# Fitting a helical minibinder to a charged strand surface

The site considered here, on a bacterial DUF2442 domain-containing protein, poses a problem of competition with water. Its strands and loops carry many glutamates and aspartates, interspersed with arginines, a histidine and a few small uncharged side chains. A binder that covers this surface must compensate the charged groups for the water they lose, while finding what nonpolar contact it can.

Target sequence: MNTIISEIEPVAIRAWAENRLIYVELTDGRVIAFPADRFRILKEASENELQEVRIEVEGHALRWDTLDEDLTVAGVVAGRFQLPLPENHTQARAA

Starting minibinder, 64 residues: GEEEILAAFERLARQPADEAALEARMASIKSVFSKVNLSERVTKRILEIYRIWEEELREIREAQ

Co-folded model of the target and the binder:
Amino acid sequence: MNTIISEIEPVAIRAWAENRLIYVELTDGRVIAFPADRFRILKEASENELQEVRIEVEGHALRWDTLDEDLTVAGVVAGRFQLPLPENHTQARAA
Amino acid sequence: GEEEILAAFERLARQPADEAALEARMASIKSVFSKVNLSERVTKRILEIYRIWEEELREIREAQ
Repeated sequence: MNTIISEIEPVAIRAWAENRLIYVELTDGRVIAFPADRFRILKEASENELQEVRIEVEGHALRWDTLDEDLTVAGVVAGRFQLPLPENHTQARAA
Repeated sequence: GEEEILAAFERLARQPADEAALEARMASIKSVFSKVNLSERVTKRILEIYRIWEEELREIREAQ
């Protein structure tokens, strides 16, 4: 069966790393970002290692081959993280 | 649950498959990743299966 899922579920079309953030451009037009420090293996990675991120499984997964780390795009979009944010990051900022 | 999903894919992986079956199996994995919350452990094991099927499909297509 060669059916692409008929319901539009956003998947990745590009991914890259910059300043310890992982950016993902999605098929629904969003670009999202999350801190590498939210994942145990990515937290210990250098910026050069983070930059190796690739899209696999036709946009459903992110992979860092050198790190042997895999994340689902759906999990990232849903905010499923392994580690908490730093305390000061959870506070609203004055305008 | 996720253990039942993994077991189903593991059973499929023990069966031979033609091109159409491989395509259907790989589409099922993509659907599960889109719709089901999976643990890190189960996700990695399903990806290992996906990579095996991806290589098998590539080999079938190159033989044609």

All structures and effects on binding below come from computational prediction, so they are plausible estimates and not measurements. Each variant is made from, and compared with, the best design so far, called the incumbent. Substitutions are always in the binder.

## 1. Arginine in place of Lys30

Lys30, in the binder's second helix, lies against target Val57, Glu58 and His60 and forms a salt bridge with Glu58. Arginine here is predicted to be helpful, and the variant becomes the incumbent. It keeps those contacts and adds a backbone hydrogen bond to His60. The broader guanidinium group may seat the helix more favorably while preserving the charge pair.

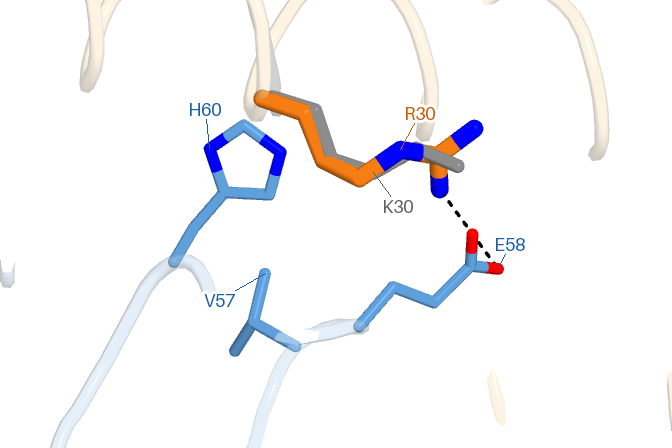
Arginine (orange, the new side chain) in place of Lys30 (gray, the old), with target Val57, Glu58 and His60 in blue. Each close-up shows one of several predicted models, with close polar atoms joined by dashes; only those that persist from model to model count as bonds in the text.

## 2. Arginine in place of Lys44

Lys44, in the third helix, pairs with target Asp68 and Asp70, hydrogen-bonds to the Asp68 backbone and sits near the like charge of Arg63. The substitution is predicted to be harmless but brings no gain, so lysine stays. Arginine keeps both interactions with Asp68 and trades Asp70 for Glu69, suggesting that this acidic stretch accepts either long cation.

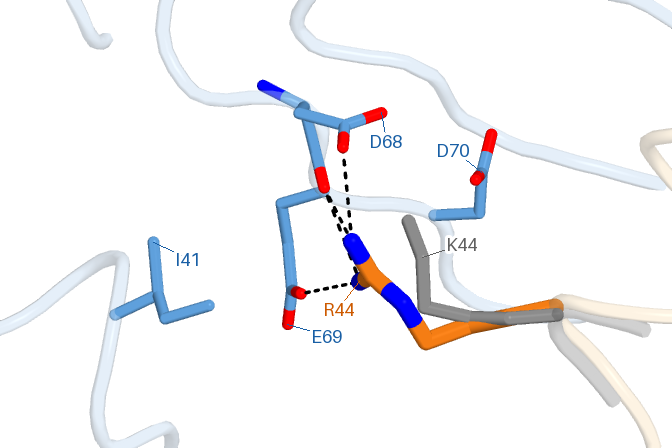
Arginine in place of Lys44, with target Asp68, Glu69 and Asp70.

## 3. Valine in place of Arg30, alanine in place of Ser34, lysine in place of Glu40

In the second helix, Arg30 pairs with target Glu58, while Ser34 touches target Glu9 and hydrogen-bonds to His60. Glu40, in the third, bonds with target Arg40 and Gln82 but lies near the like charge of Glu69. The variant is a far poorer predicted binder and is set aside.

Val30 loses the salt bridge and its contact with target Val57, Ala34 loses the hydrogen bond, and Lys40 switches to target Glu69. Binder Phe33 also leaves target Thr72. Shortening residue 30 is a plausible cause, but the effects cannot be separated.

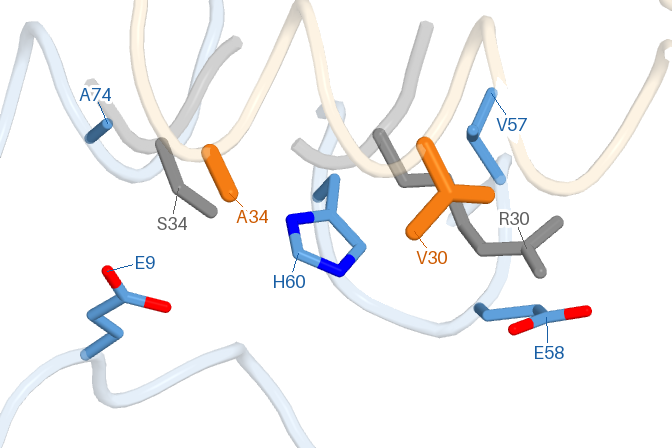
Valine in place of Arg30 and alanine in place of Ser34, with target Glu9, Val57, Glu58, His60 and Ala74.

## 4. Asparagine in place of Arg51

Arg51, in the third helix, forms a salt bridge with target Asp70 and rests against Arg63 despite their shared charge. Asparagine is predicted to be harmful, and arginine remains. The shorter side chain only grazes target Glu56. Nonpolar contacts appear elsewhere, but binder Glu40 loses its salt bridge and Lys44 its bond to the target backbone. The added packing apparently cannot repay the lost polar interactions.

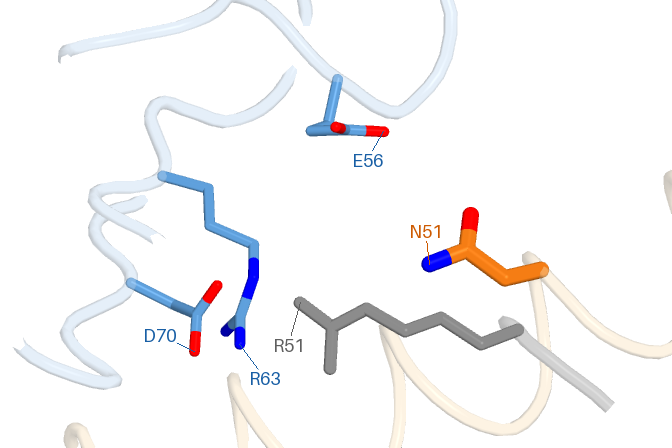
Asparagine in place of Arg51, with target Glu56, Arg63 and Asp70.

## 5. Valine in place of Thr43

Thr43, in the third helix, scarcely reaches target Thr72. Valine, similar in shape but with a methyl for the hydroxyl, is predicted to be neutral and is not adopted. It settles against Thr72, and binder Arg51 gains a salt bridge to target Glu56, while binder Ser34 parts from target Glu9. These changes may be minor or may offset one another.

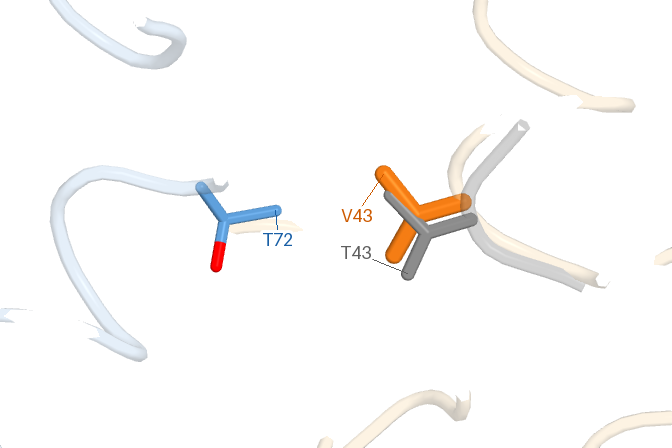
Valine in place of Thr43, with target Thr72.

## 6. Phenylalanine in place of Tyr50

Tyr50, in the third helix, leans on target Val57. Phenylalanine keeps the ring and removes only the hydroxyl. The result is a much poorer predicted binder, so tyrosine stays. The variant cannot be placed reliably on the target, leaving no new contacts to interpret. The hydroxyl seems to matter, although packing against Val57 does not explain why.

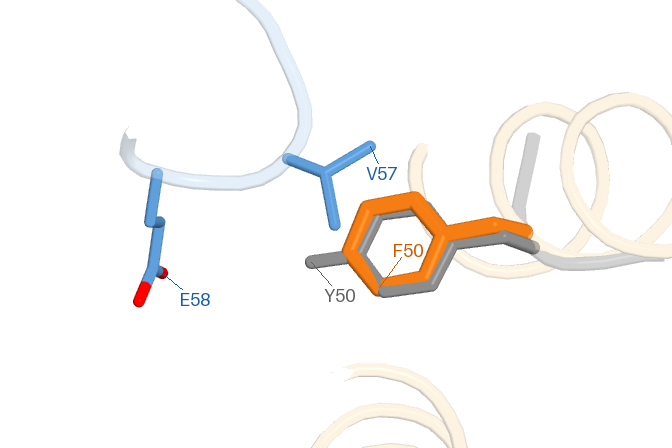
Phenylalanine in place of Tyr50, with target Val57 and Glu58.

## 7. Glutamine in place of Phe33

Phe33, in the second helix, covers target Val57 and Thr72. Glutamine is predicted to be harmful and is dropped. It gives up that packing and hydrogen-bonds to target His60, while binder Ser34 loses its own bond to the histidine. The likely cost is that nonpolar contact disappears and one hydrogen bond merely replaces another.

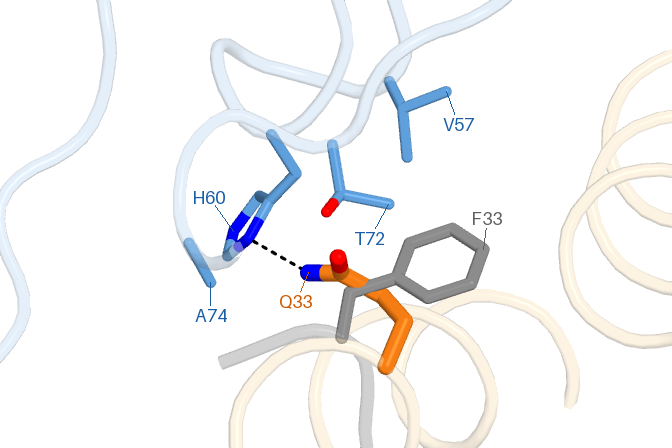
Glutamine in place of Phe33, with target Val57, His60, Thr72 and Ala74.

## 8. Asparagine in place of Lys44

Lys44 reaches the carboxylates of target Asp68 and Asp70, as well as the Asp68 backbone. Short, uncharged asparagine is predicted to be very harmful, and the incumbent stands. No trustworthy bound arrangement emerges. Since arginine is tolerated here, the position probably needs positive charge, long reach or both.

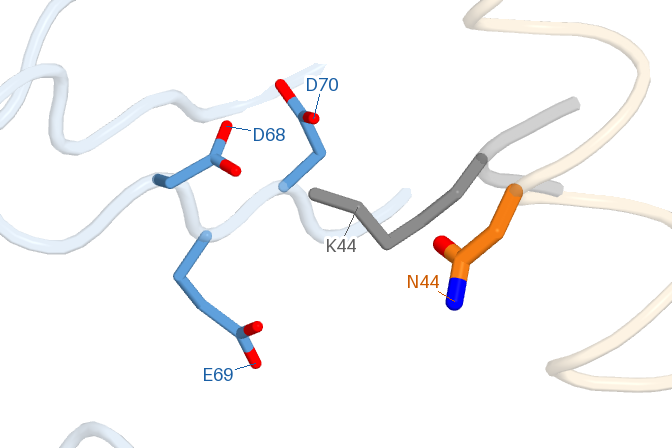
Asparagine in place of Lys44, with target Asp68, Glu69 and Asp70.

## 9. Asparagine in place of Lys35

Lys35, in the second helix, lies against Glu9 in a target loop. The variant is an about equally good predicted binder, so lysine is retained. Asn35 only brushes Glu9, and binder Arg51 picks up a salt bridge with target Glu56. The lysine forms no salt bridge to begin with, which may be why its charge is dispensable.

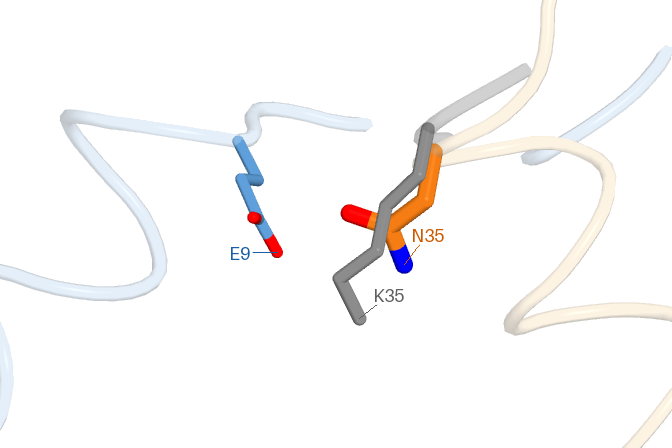
Asparagine in place of Lys35, with target Glu9.

## 10. Histidine in place of Arg51

Arg51 extends alongside target Arg63 to pair with Asp70. Histidine gives a far poorer predicted binder and is not kept. Its ring touches and hydrogen-bonds to target Glu56, leaving both former partners. Like asparagine, histidine is shorter and mostly uncharged, so the missing salt bridge is a likely factor. The contacts do not explain why the penalty is larger here.

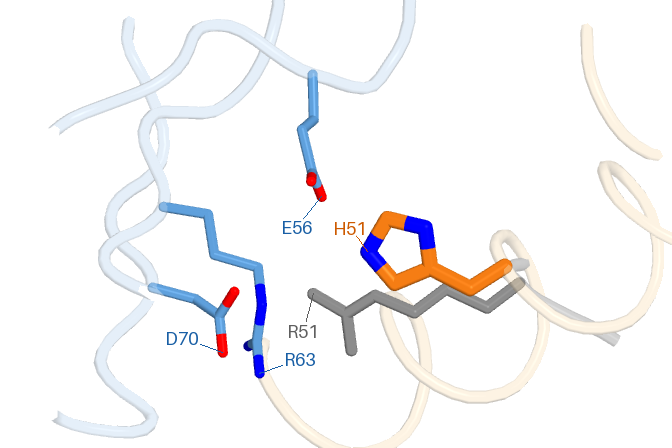
Histidine in place of Arg51, with target Glu56, Arg63 and Asp70.

## 11. Glutamine in place of Asn37

Asn37, in the loop between the second and third helices, touches target Arg80 and hydrogen-bonds to it. Lengthening the side chain by a methylene is predicted to be harmless, and the incumbent is unchanged. Glutamine keeps the packing without the hydrogen bond. That bond may be worth little, as is common where water can supply a replacement.

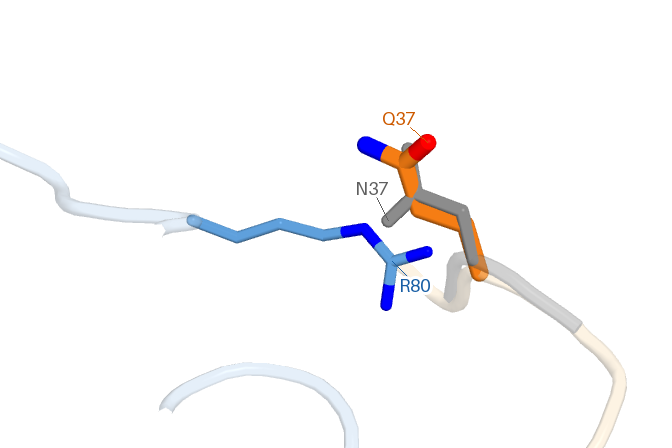
Glutamine in place of Asn37, with target Arg80.

## 12. Valine in place of Phe33

Phe33 spans target Val57 and Thr72 with its aromatic ring. Valine is also nonpolar, but smaller and branched close to the backbone. It is predicted to be very helpful, and this variant becomes the incumbent.

Val33 touches Thr72 but not Val57. Binder Lys44 is no longer close to target Arg63, though it also loses Asp70. Binder Ser34 leaves target Glu9, and binder Glu48 approaches the like charge of target Asp68. These mixed changes do not account for so large a gain. Possibly the compact side chain lets the helix sit more comfortably while keeping the nonpolar character that glutamine lacks.

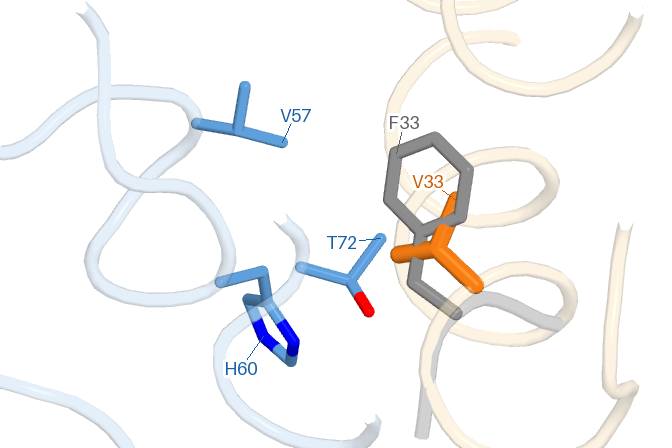
Valine in place of Phe33, with target Val57, His60 and Thr72.

## 13. Tyrosine in place of Glu54

Glu54, in the third helix, has no persistent contact with the target. Tyrosine is predicted to be harmful, so glutamate stays. The new ring finds no steady partner either, and the contacts offer no explanation. One possibility is that glutamate supports the binder's own helix, where Arg51 lies a turn away.

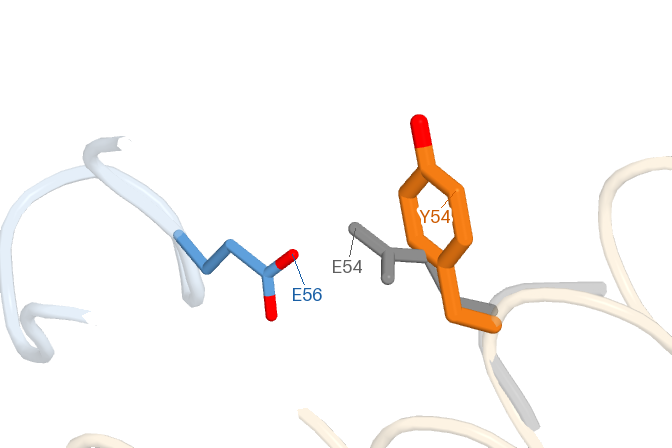
Tyrosine in place of Glu54, with target Glu56.

## 14. Alanine in place of Ser34, glutamine in place of Glu40, arginine in place of Glu59

Ser34 hydrogen-bonds to target His60, and binder Glu40 engages target Arg40 and Gln82. Glu59, late in the third helix, has no lasting target contact. Together the substitutions give a better predicted binder, and all three pass into the new incumbent.

Ala34 lightly touches target His60 and Ala74, while binder Arg59 finds no steady partner. Gln40 hydrogen-bonds to target Glu69 and the Asp70 backbone. Binder Lys44 shifts its salt bridge from target Asp68 to Glu69, and binder Leu47 gains contact with target Val57. A neutral amide may suit this acidic strand better than a carboxylate, but no single substitution can be credited. Ala34 also occurs in variant 3, a reminder that a group's outcome says little about each member.

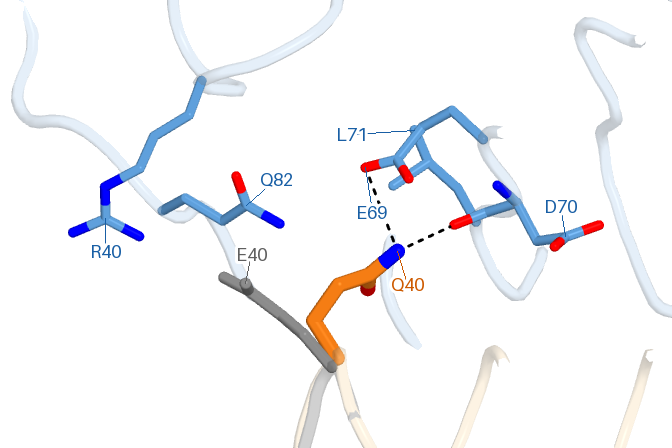
Glutamine in place of Glu40, with target Arg40, Glu69, Asp70 and Gln82.

## 15. Aspartate in place of Asn37

Asn37 still hydrogen-bonds to target Arg80 and rests against it. Aspartate, of similar shape but negatively charged, is predicted to be neutral and is not carried forward. It keeps the packing and forms a salt bridge with Arg80. The added attraction may be offset by the cost of taking water from a carboxylate.

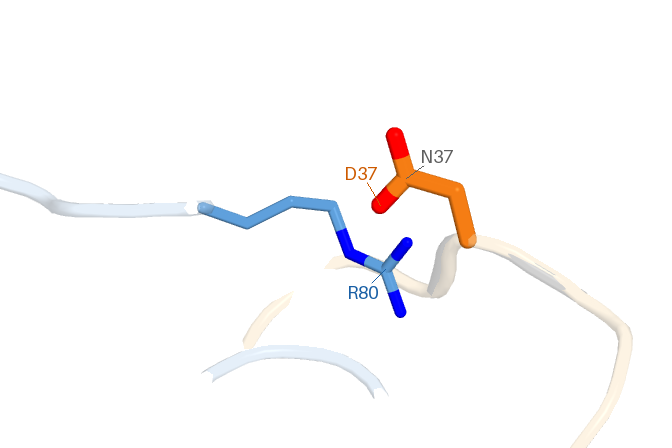
Aspartate in place of Asn37, with target Arg80.

## 16. Isoleucine in place of Val33

In the present incumbent, Val33 nestles against target His60 and Thr72. Isoleucine makes a comparable predicted binder, so valine remains. The contacts are the same, suggesting that this patch has room for another carbon on a branched side chain but gains nothing from it.

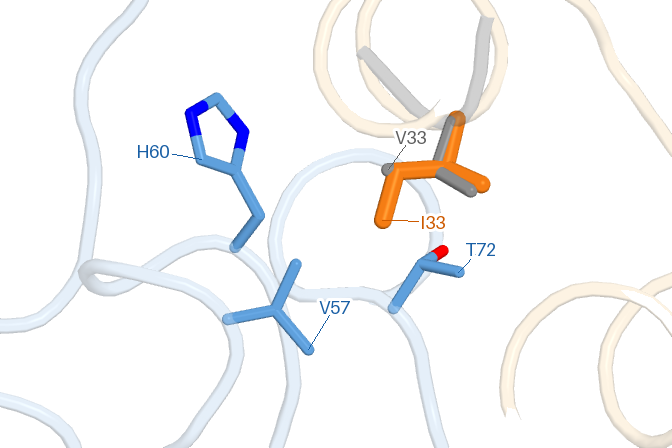
Isoleucine in place of Val33, with target Val57, His60 and Thr72.

## 17. Glutamine in place of Asn37, in a different background

Asn37 retains its hydrogen bond and packing with target Arg80, but nearby binder positions 33, 34 and 40 have changed since variant 11. Glutamine is again predicted to be harmless, and again is not adopted. It keeps only the packing, which strengthens the inference that the hydrogen bond is optional.

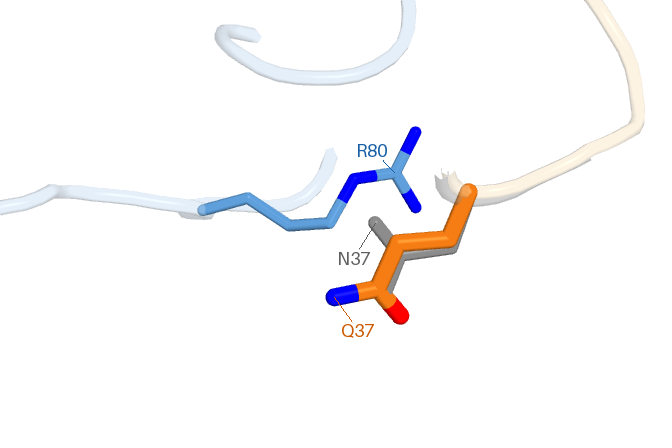
Glutamine in place of Asn37, with target Arg80.

## 18. Glutamate in place of Arg51

Arg51 pairs with target Asp70 while lying beside the positive Arg63, so reversing its charge could exchange one partner for the other. The substitution is predicted to be harmful, and arginine stays.

Glu51 makes no stable target contact. Binder Lys44 returns from target Glu69 to Asp68 and Asp70, close to Arg63, and binder Leu47 loses target Val57. Every replacement at position 51 gives up its bridge to Asp70, suggesting that this pairing outweighs any repulsion between the arginines.

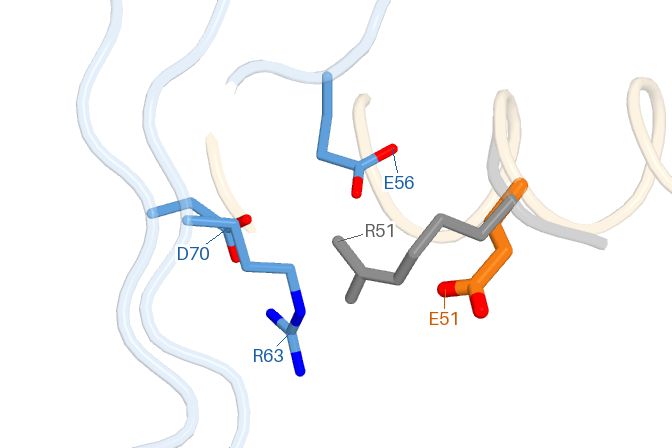
Glutamate in place of Arg51, with target Glu56, Arg63 and Asp70.

## 19. Histidine in place of Lys35

Lys35 now makes only glancing contact with target Glu9. Histidine is predicted to be neither helpful nor harmful, and the incumbent is unchanged. The ring hydrogen-bonds to Glu9, but as with asparagine, altering this contact seems to matter little.

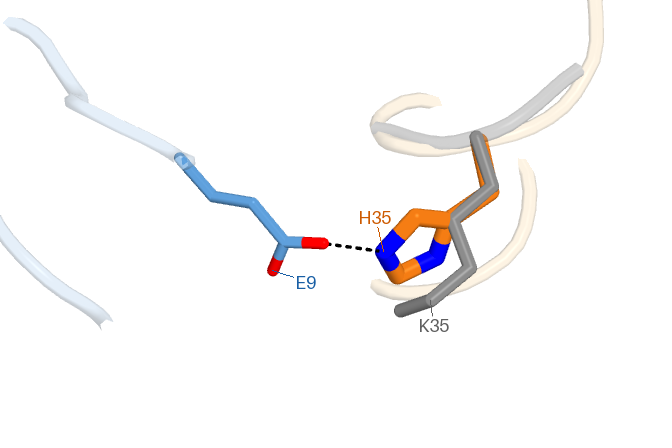
Histidine in place of Lys35, with target Glu9.

## What this target wants from a binder

The best design overall is variant 14, a far better predicted binder than the start, with a confidently modelled interface. It carries arginine in place of Lys30, valine in place of Phe33, alanine in place of Ser34, glutamine in place of Glu40 and arginine in place of Glu59.

Final sequence: GEEEILAAFERLARQPADEAALEARMASIRSVVAKVNLSQRVTKRILEIYRIWEEELRRIREAQ

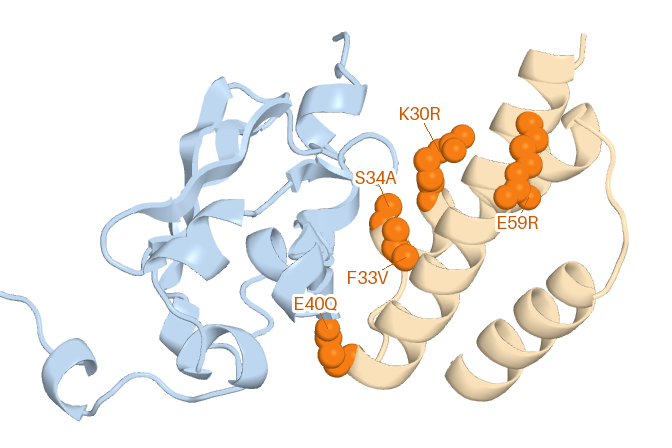
The final complex, with the target in pale blue, the binder in pale orange and side chains that differ from the start as orange spheres.

The predictions favor long, positive side chains facing the target's carboxylates: arginine at binder position 30 for Glu58, lysine or arginine at 44 for the stretch from Asp68 to Asp70, and arginine at 51 for Asp70. They also favor compact, nonpolar valine or isoleucine at 33, against target His60 and Thr72, and tyrosine at 50, against target Val57. Binder Leu47 shares that contact but is never varied. Glutamine at 40 fits the acidic strand, though its benefit is seen only together with Ala34 and Arg59.

Binder positions 35, 37 and 43 tolerate the substitutions tried, and new contacts there bring no predicted gain. The changes to avoid, on these predictions, are shorter uncharged residues at 44 or 51, a charge reversal at 51, a bulky ring or polar amide at 33, removal of the Tyr50 hydroxyl, and tyrosine at 54.